Student: Which surface does this nanobody cover on its target, the Rap1a immunity protein domain-containing protein from Aestuariivirga litoralis?

Target: MSQSGVMTGADLLDICQPQTIDPVYRLKLSECTGYIIGVSDTFDCKNKALGFNWDSARFNNQQKLVATVIEWMHFHPNYLHYQASGLVASALAGTYPCPSSIAGQ

Starting binder: QVQLVESGGGLVQAGGSLRLSCAASGRIDDQLSAGWFRQAPGKEREFVAVVMLFIDQTDYAHSVKGRFTISRDNAKNTVYLQMNSLKPEDTAVYYCAVLVRIGIYRFKMYWGQGTQVTVSS

Co-folded model of the target and the binder:
């Protein structure tokens, strides 16, 4: 996948849910995991450039993190036509919100 | 198979309140996320609210945030949507949805038949 060949949220969701008989099953799961974890490394509560942040201190299980993003995507089907990276960032921001103790924000 | 039955819809005046219920039956696993969608005539079905499985977190569509509250009672396998300060634009068929985990990253969504909510001005 390249930036010029924009991967949508729907494309990512399909990659994350391969059938067990798919000959490239494990490759697709690795791509899914790598994509979502890659996005999760970009921002946190201290680095909110581009308007996104999430509480990465709550990340303690890679499989749970990936599954949580996929769960979010199933409840936001109207967003699946957008670029996958932005969708994953939206899911992370929505599911792992930063503490409200940050004054004035 | 999971079967979902919505109840609590009806006709209500603007500013009023309704509480929708969604009872789940059949093969129910403890790993269920539950939510509500709605569809107004001539429009696409849209997300309303969810209570999420893995992190016990709720999320709401912007248009209902602060007015609607989702909750669930795991002992009764029931999810609720408390709708306050209702507006005519909330008029729609409301669908319960339950997301069941069937694999490591695979989920299946089950849908109810819908319950009509009509908000008169």
């Amino acid at each position: 996948m390249s930036q010029s060949g924009v991967m949508t949220g729907a494309d990512l969701l399909d990659i994350c849910q391969p059938q067990t008989i798919d000959p490239v099953y494990r490759l697709k799961l690795s791509e899914c995991t790598g994509y979502i974890i890659g996005v999760s490394d970009t921002f946190d509560c201290k680095n909110k450039a581009l308007g996104f942040n999430w509480d990465s201190a709550r990340f303690n299980n890679q499989q749970k993190l990936v599954a949580t993003v996929i769960e979010w995507m199933h409840f936001h089907p109207n967003y699946l036509h957008y670029q996958a990276s932005g969708l994953v960032a939206s899911a992370l921001a929505g599911t792992y919100p930063c503490p409200s103790s940050i004054a004035g924000q | 198979q999971v079967q979902l039955v919505e109840s609590g819809g009806g006709l209500v005046q603007a500013g009023g309140s309704l509480r929708l219920s969604c009872a789940a039956s059949g093969r129910i696993d403890d790993q269920l996320s539950a939510g509500w969608f709605r569809q107004a005539p001539g429009k696409e079905r849209e997300f309303v609210a969810v209570v999420m499985l893995f992190i016990d977190q709720t999320d709401y569509a912007h248009s209902v945030k602060g007015r609607f509250t989702i909750s669930r009672d795991n002992a009764k396998n029931t999810v609720y949507l408390q709708m306050n300060s209702l507006k005519p634009e909330d008029t729609a068929v409301y669908y319960c949805a339950v997301l069941v985990r069937i694999g490591i990253y695979r989920f299946k969504m089950y849908w109810g038949q819908g319950t009509q909510v009509t908000v008169s001005s």

Tutor: Mainly a helical stretch from target Gln63 to Phe75, with Gln17, Leu29 and the region around Thr95 at its edges. All three binder CDRs and some framework residues take part. Numbering is sequential along each chain, with no antibody scheme. Every structure and change in binding here is computed, not measured. Each variant is compared with the template, the best design so far.

Student: Binder Leu99, in CDR3, rests against target Glu71, His74 and Phe75. How would you tag Leu99→Val: better, worse or tie?

Tutor: Worse, by a wide predicted margin. No reliable pose emerges. Valine is shorter and branches next to the backbone, so it may not reach those rings.

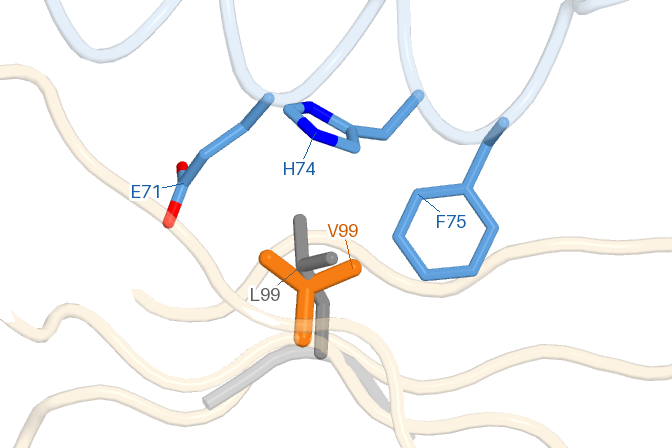
Leu99→Val beside target Glu71, His74 and Phe75, with the old side chain gray, the new one orange and target residues blue. Throughout, dashed lines are the polar contacts of just the one model drawn; the text goes by what most predictions agree on, which may be fewer bonds.

Student: Binder Ile55, in CDR2, touches target Thr68, Thr95 and Tyr96. Is Ile55→Ala predicted to strengthen or weaken binding?

Tutor: Neither; predicted binding stays about the same. Alanine keeps only Thr95, and several nearby contacts go, but binder Phe54 picks up target Thr68 and Glu71. The loop seems able to compensate. Ile55 stays.

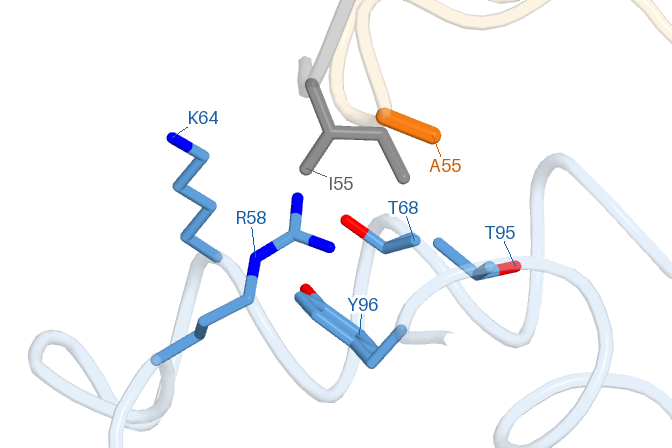
Ile55→Ala with target Lys64, Thr68, Thr95 and Tyr96.

Student: Binder Phe107, in CDR3, lies against target Ala67, Ile70 and His74, and its backbone hydrogen-bonds to Gln17. Would Phe107→Trp hurt?

Tutor: Yes, it's predicted to hurt badly. The complex has no dependable arrangement, perhaps because the double ring is too bulky for that spot on the helix.

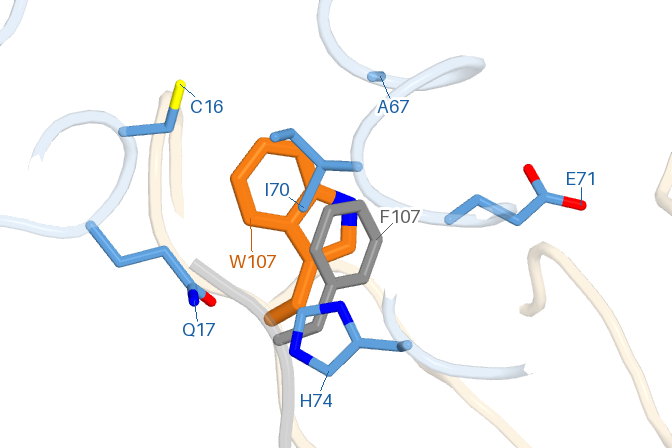
Phe107→Trp with target Gln17, Ala67, Ile70 and His74.

Student: Binder Tyr105, also in CDR3, covers target Gln63, Val66, Ala67 and Ile70. Which direction does binding move with Tyr105→Trp?

Tutor: Steeply downward in the prediction, with no trustworthy pose. Tryptophan is still aromatic, so its different size and shape, or the missing hydroxyl, may be responsible.

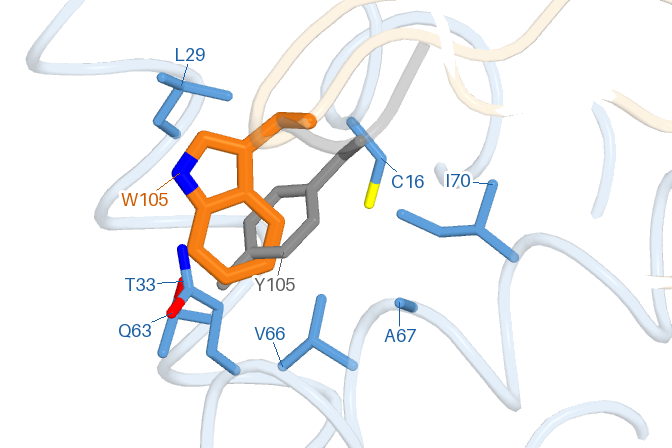
Tyr105→Trp with target Gln63, Val66, Ala67 and Ile70.

Student: Does Tyr105→Gly, which removes the side chain from that patch, impair binding?

Tutor: Yes, predicted binding is severely impaired, and the binder finds no convincing placement. Glycine probably leaves Val66 and Ile70 uncovered and loosens the loop.

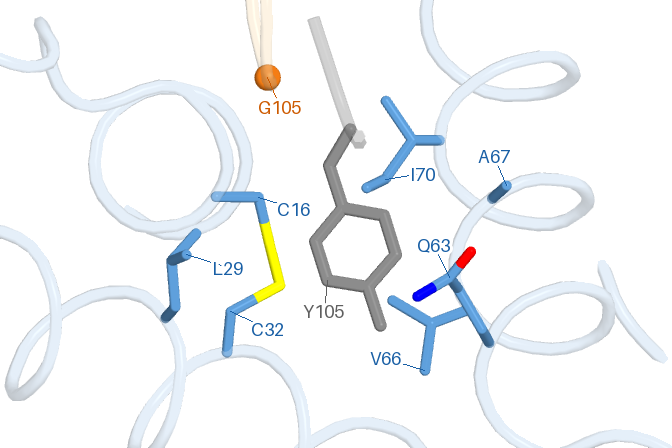
Tyr105→Gly laid onto the template's pose, with target Gln63, Val66, Ala67 and Ile70.

Student: Binder Arg106, next along CDR3, touches target Gln17. Might Arg106→Lys be expected to bind more poorly?

Tutor: No; binding should be similar. Lysine touches Gln17 too, suggesting that either long, positive side chain serves. The template keeps arginine.

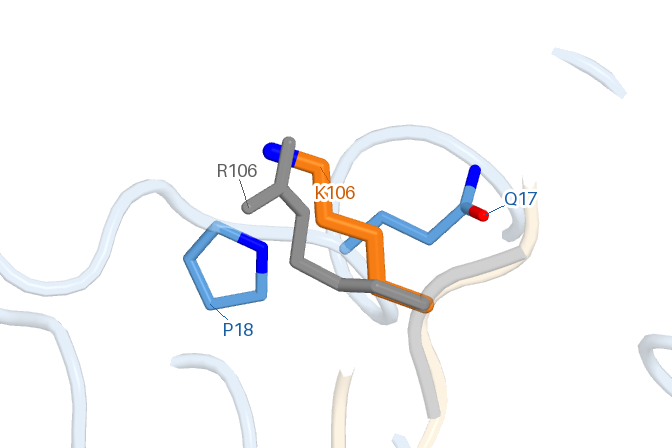
Arg106→Lys with target Gln17 and Pro18.

Student: Binder Ser33, in CDR1, hydrogen-bonds to target Glu71 and touches Phe75. Is Ser33→Val better, worse or a tie?

Tutor: Far worse, as predicted, and without a credible pose. Valine drops the hydroxyl and adds bulk beside a carboxylate, in what may be a tight space.

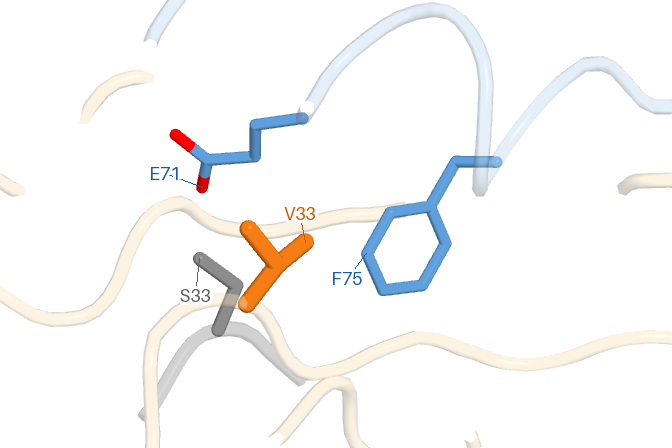
Ser33→Val laid onto the template's pose, with target Glu71 and Phe75.

Student: Back at binder Tyr105, over target Val66 and Ile70, should Tyr105→Leu strengthen or weaken binding?

Tutor: It's predicted to weaken it greatly. The pose is uncertain. Leucine suits nonpolar neighbours in general, so hydrophobicity alone doesn't seem to be enough here.

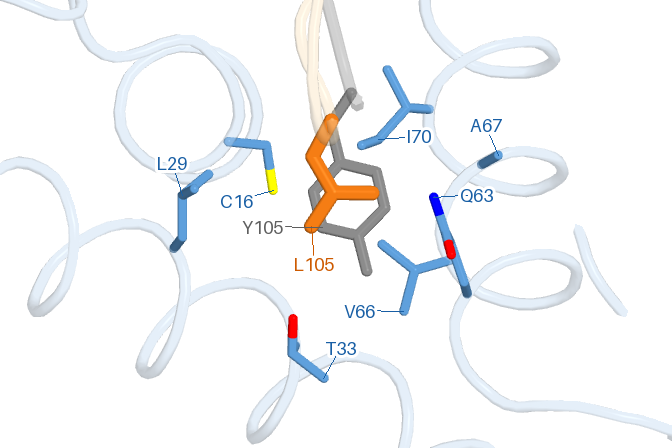
Tyr105→Leu with target Leu29, Gln63, Val66 and Ile70.

Student: Would Tyr105→Ile, on that same patch, hurt how the binder sticks?

Tutor: Yes, it's predicted to hurt a lot. Isoleucine touches target Leu29, Val66 and Ile70 but misses Gln63 and Ala67. CDR2 also loses contacts with target Trp72, Thr95 and Pro97. A compact, branched group probably can't cover what the flat ring does.

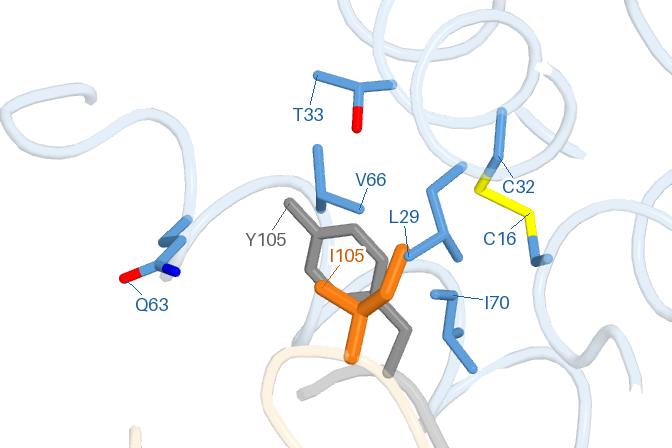
Tyr105→Ile with target Leu29, Gln63, Val66 and Ile70.

Student: With binder Leu99 against target Glu71, His74 and Phe75, which way does Leu99→Asn move binding?

Tutor: Sharply downward, by prediction, leaving no clear pose. Asparagine is near leucine in size, but its polar amide is likely a poor partner for Phe75.

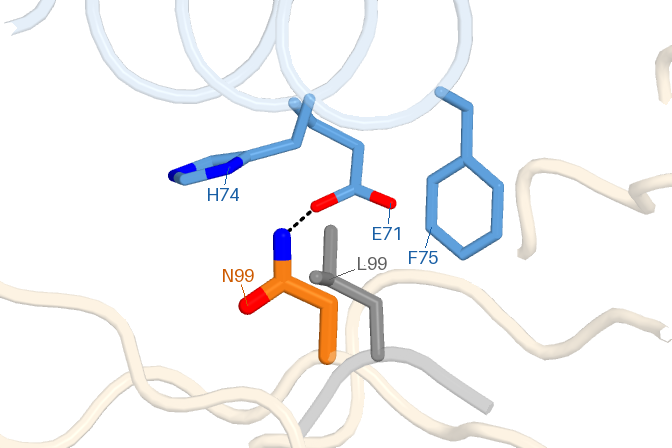
Leu99→Asn with target Glu71, His74 and Phe75.

Student: Binder Phe107 sits on target Ala67, Ile70 and His74. Does Phe107→Met impair binding?

Tutor: No, it improves predicted binding, and this variant becomes the template. Methionine keeps those contacts and the backbone bond to Gln17, and adds target Glu71. Binder Arg106 gains target Gln19, while binder Ser33 loses its hydrogen bond to Glu71. A slender, flexible chain may fit the helix more closely than a ring.

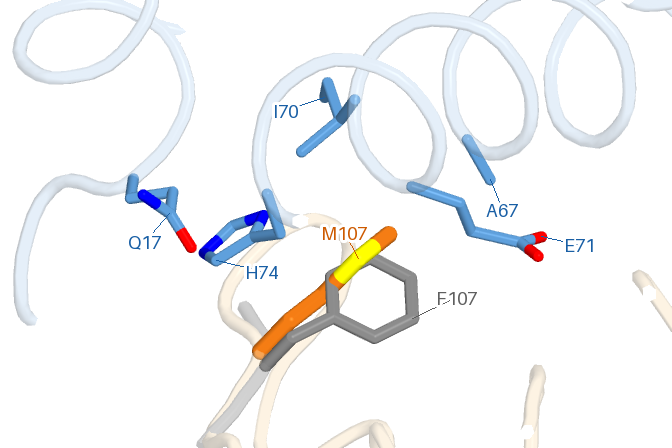
Phe107→Met with target Gln17, Ala67, Ile70, Glu71 and His74.

Student: In the new template, binder Leu99 still meets target Glu71, His74 and Phe75. Might Leu99→Arg bind more poorly?

Tutor: Yes, much poorer binding is expected, and no pose is well supported. Despite the acidic Glu71 nearby, a long, charged group probably fits badly where leucine meets the rings.

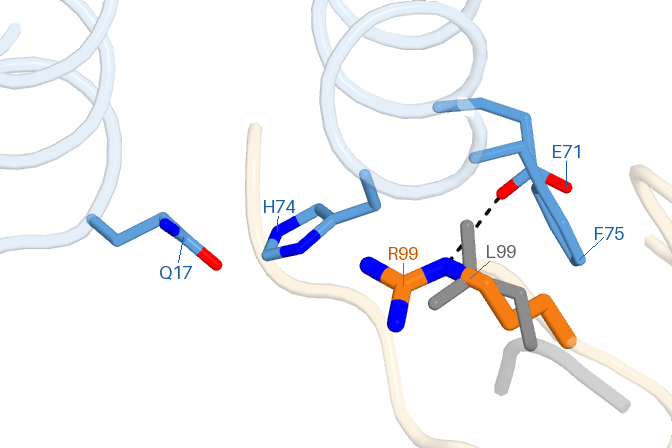
Leu99→Arg with target Glu71, His74 and Phe75.

Student: Binder Leu32, in CDR1, touches target Glu71. What tag does Leu32→Val get?

Tutor: A predicted tie. Valine also touches Glu71, so leucine's extra length seems unimportant. The template is unchanged.

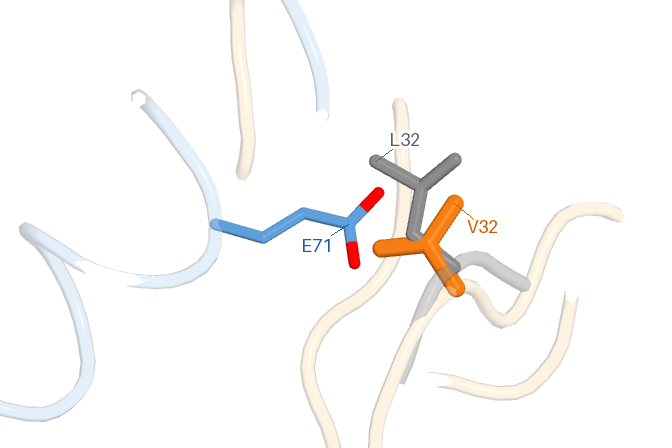
Leu32→Val with target Glu71.

Student: Binder Met52, in CDR2, contacts target Glu71, Trp72 and Thr95. Is Met52→Tyr predicted to strengthen or weaken binding?

Tutor: It's predicted to strengthen it, so Tyr52 joins Met107 in the template. Tyrosine has the same partners. Binder Ser33 regains its hydrogen bond to Glu71, and binder Arg106 loses target Gln19. A broad ring may fill the space beside Trp72 more fully, though the contacts alone don't show that.

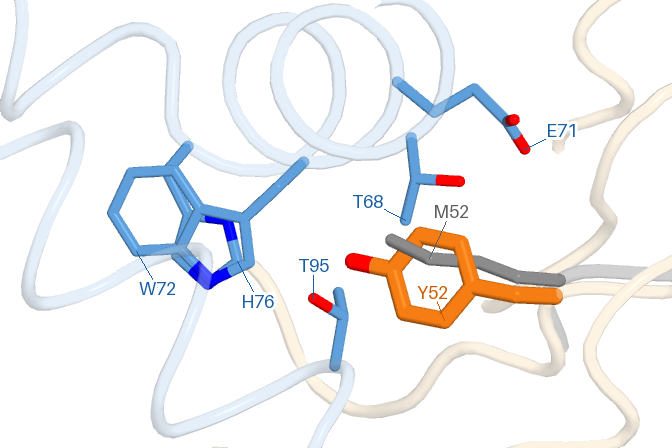
Met52→Tyr with target Glu71, Trp72 and Thr95.

Student: Now that binder Tyr52 occupies the site by target Glu71, Trp72 and Thr95, would Tyr52→Ile hurt?

Tutor: Yes, the predicted damage is large, with no reliable docking. Methionine and tyrosine both extend farther, so isoleucine may be too short or too bulky near the backbone.

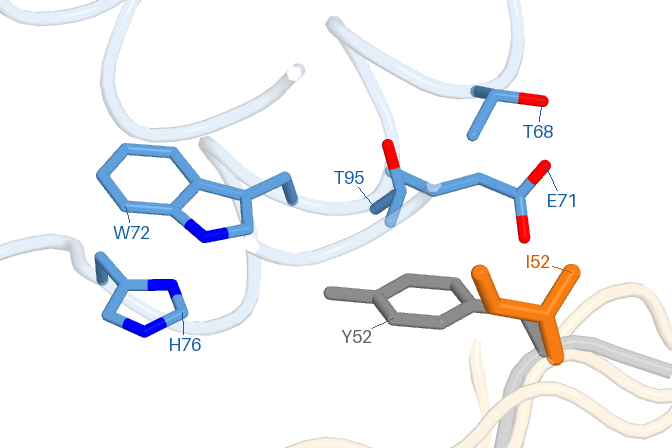
Tyr52→Ile laid onto the template's pose, with target Glu71, Trp72 and Thr95.

Student: Binder Ile104, in CDR3, touches target Leu29. Where does binding go with Ile104→Gly?

Tutor: Nowhere; the prediction stays about flat. Glycine makes no lasting contact. Binder Tyr105 loses target Gln63, and binder Arg106 loses a hydrogen bond to the Gln17 backbone but gains Gln19. The isoleucine appears peripheral, though the template retains it.

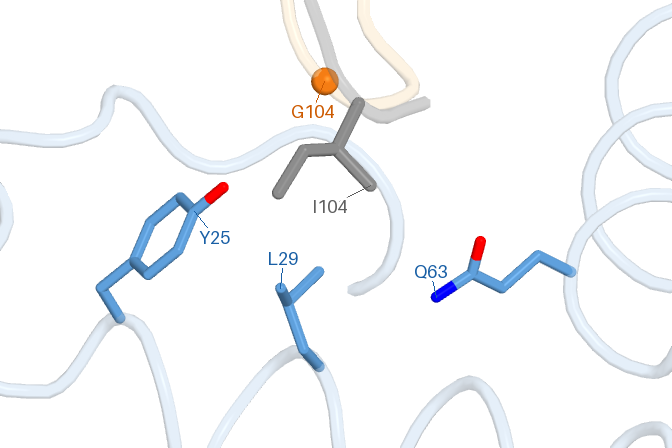
Ile104→Gly with target Tyr25, Leu29 and Gln63.

Student: Tyr52→Phe takes the hydroxyl off the binder ring next to target Glu71, Trp72 and Thr95. Does that impair binding?

Tutor: No; predicted binding is left intact. Phenylalanine keeps the same partners, which suggests the ring matters more than the hydroxyl. Tyr52 stays.

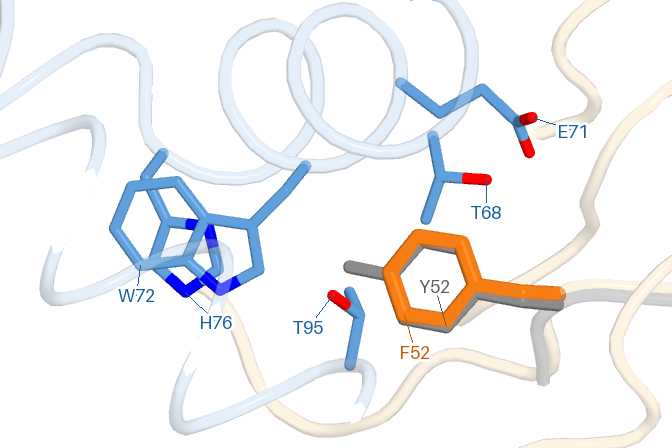
Tyr52→Phe with target Glu71, Trp72 and Thr95.

Student: Binder Ser33 hydrogen-bonds to target Glu71 and lies against Phe75. Might Ser33→Lys be expected to bind more poorly?

Tutor: Yes, far poorer binding is expected. Lysine forms a salt bridge with Glu71 and still touches Phe75, but binder Tyr52 loses Glu71, and binder Ile55 and Gln57 lose hydrogen bonds to target Arg58. As with valine, extra bulk is a plausible cause, and the charge pair doesn't make up for it.

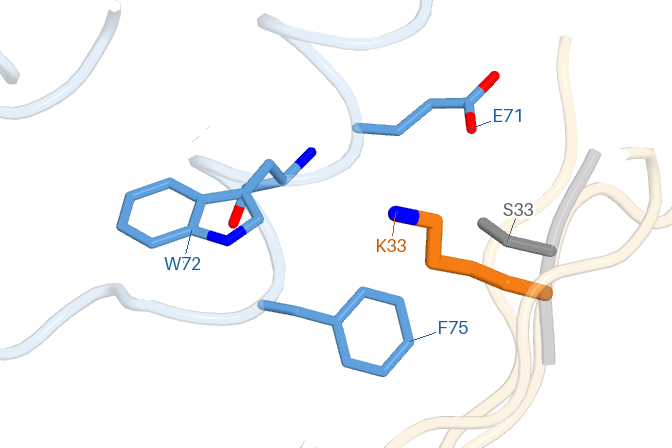
Ser33→Lys with target Glu71, Trp72 and Phe75.

Student: In this template, binder Tyr105 spans target Leu29, Gln63, Val66, Ala67 and Ile70. Is Tyr105→Lys better, worse or a tie?

Tutor: It's predicted to be much worse. Lysine keeps only Leu29, while binder Asp59 loses target Gly94 and binder Arg106 no longer rests on Gln17. A thin, charged chain seems a poor substitute for a ring on this mostly nonpolar patch.

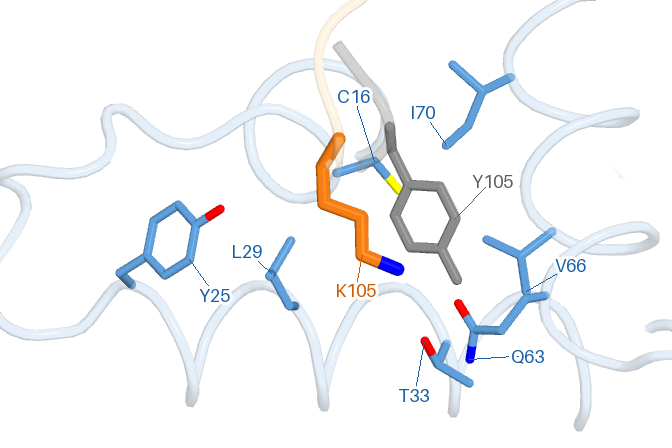
Tyr105→Lys with target Leu29, Gln63, Val66 and Ile70.

Student: Which design comes out best overall?

Tutor: The one carrying Met52→Tyr + Phe107→Met. It is predicted to bind far better than the starting nanobody, and its modelled interface is confident.

Final binder: QVQLVESGGGLVQAGGSLRLSCAASGRIDDQLSAGWFRQAPGKEREFVAVVYLFIDQTDYAHSVKGRFTISRDNAKNTVYLQMNSLKPEDTAVYYCAVLVRIGIYRMKMYWGQGTQVTVSS

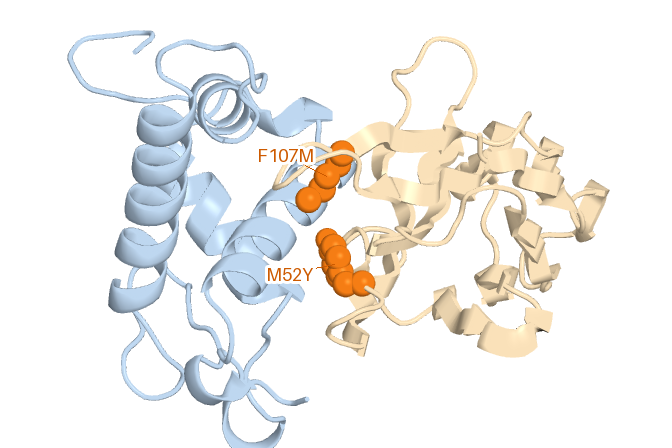
The whole final complex, with the target pale blue, the binder pale orange and the side chains at binder positions 52 and 107 as orange spheres.

Student: So what does this target want from a binder?

Tutor: The predictions favor close shape matching along the helical stretch from target Gln63 to Phe75. Binder position 105 wants tyrosine over Val66, Ala67 and Ile70, since larger, smaller, aliphatic and charged replacements all fare far worse. Position 99 wants leucine against His74 and Phe75. Position 107 prefers flexible methionine to phenylalanine, position 52 prefers a tyrosine or phenylalanine ring beside Trp72, and position 33 favors small, polar serine next to Glu71.

Binder positions 32, 55, 104 and 106 each tolerate the one mutation tried there. Framework Phe37 and Phe47 also touch target Phe75, but their importance is untested.

The predictions argue against tryptophan at 105 or 107, against side chains that branch next to the backbone at 33, 52, 99 or 105, and against a polar amide at 99. They also discourage placing a positive charge at 33 or 99 simply because target Glu71 is close.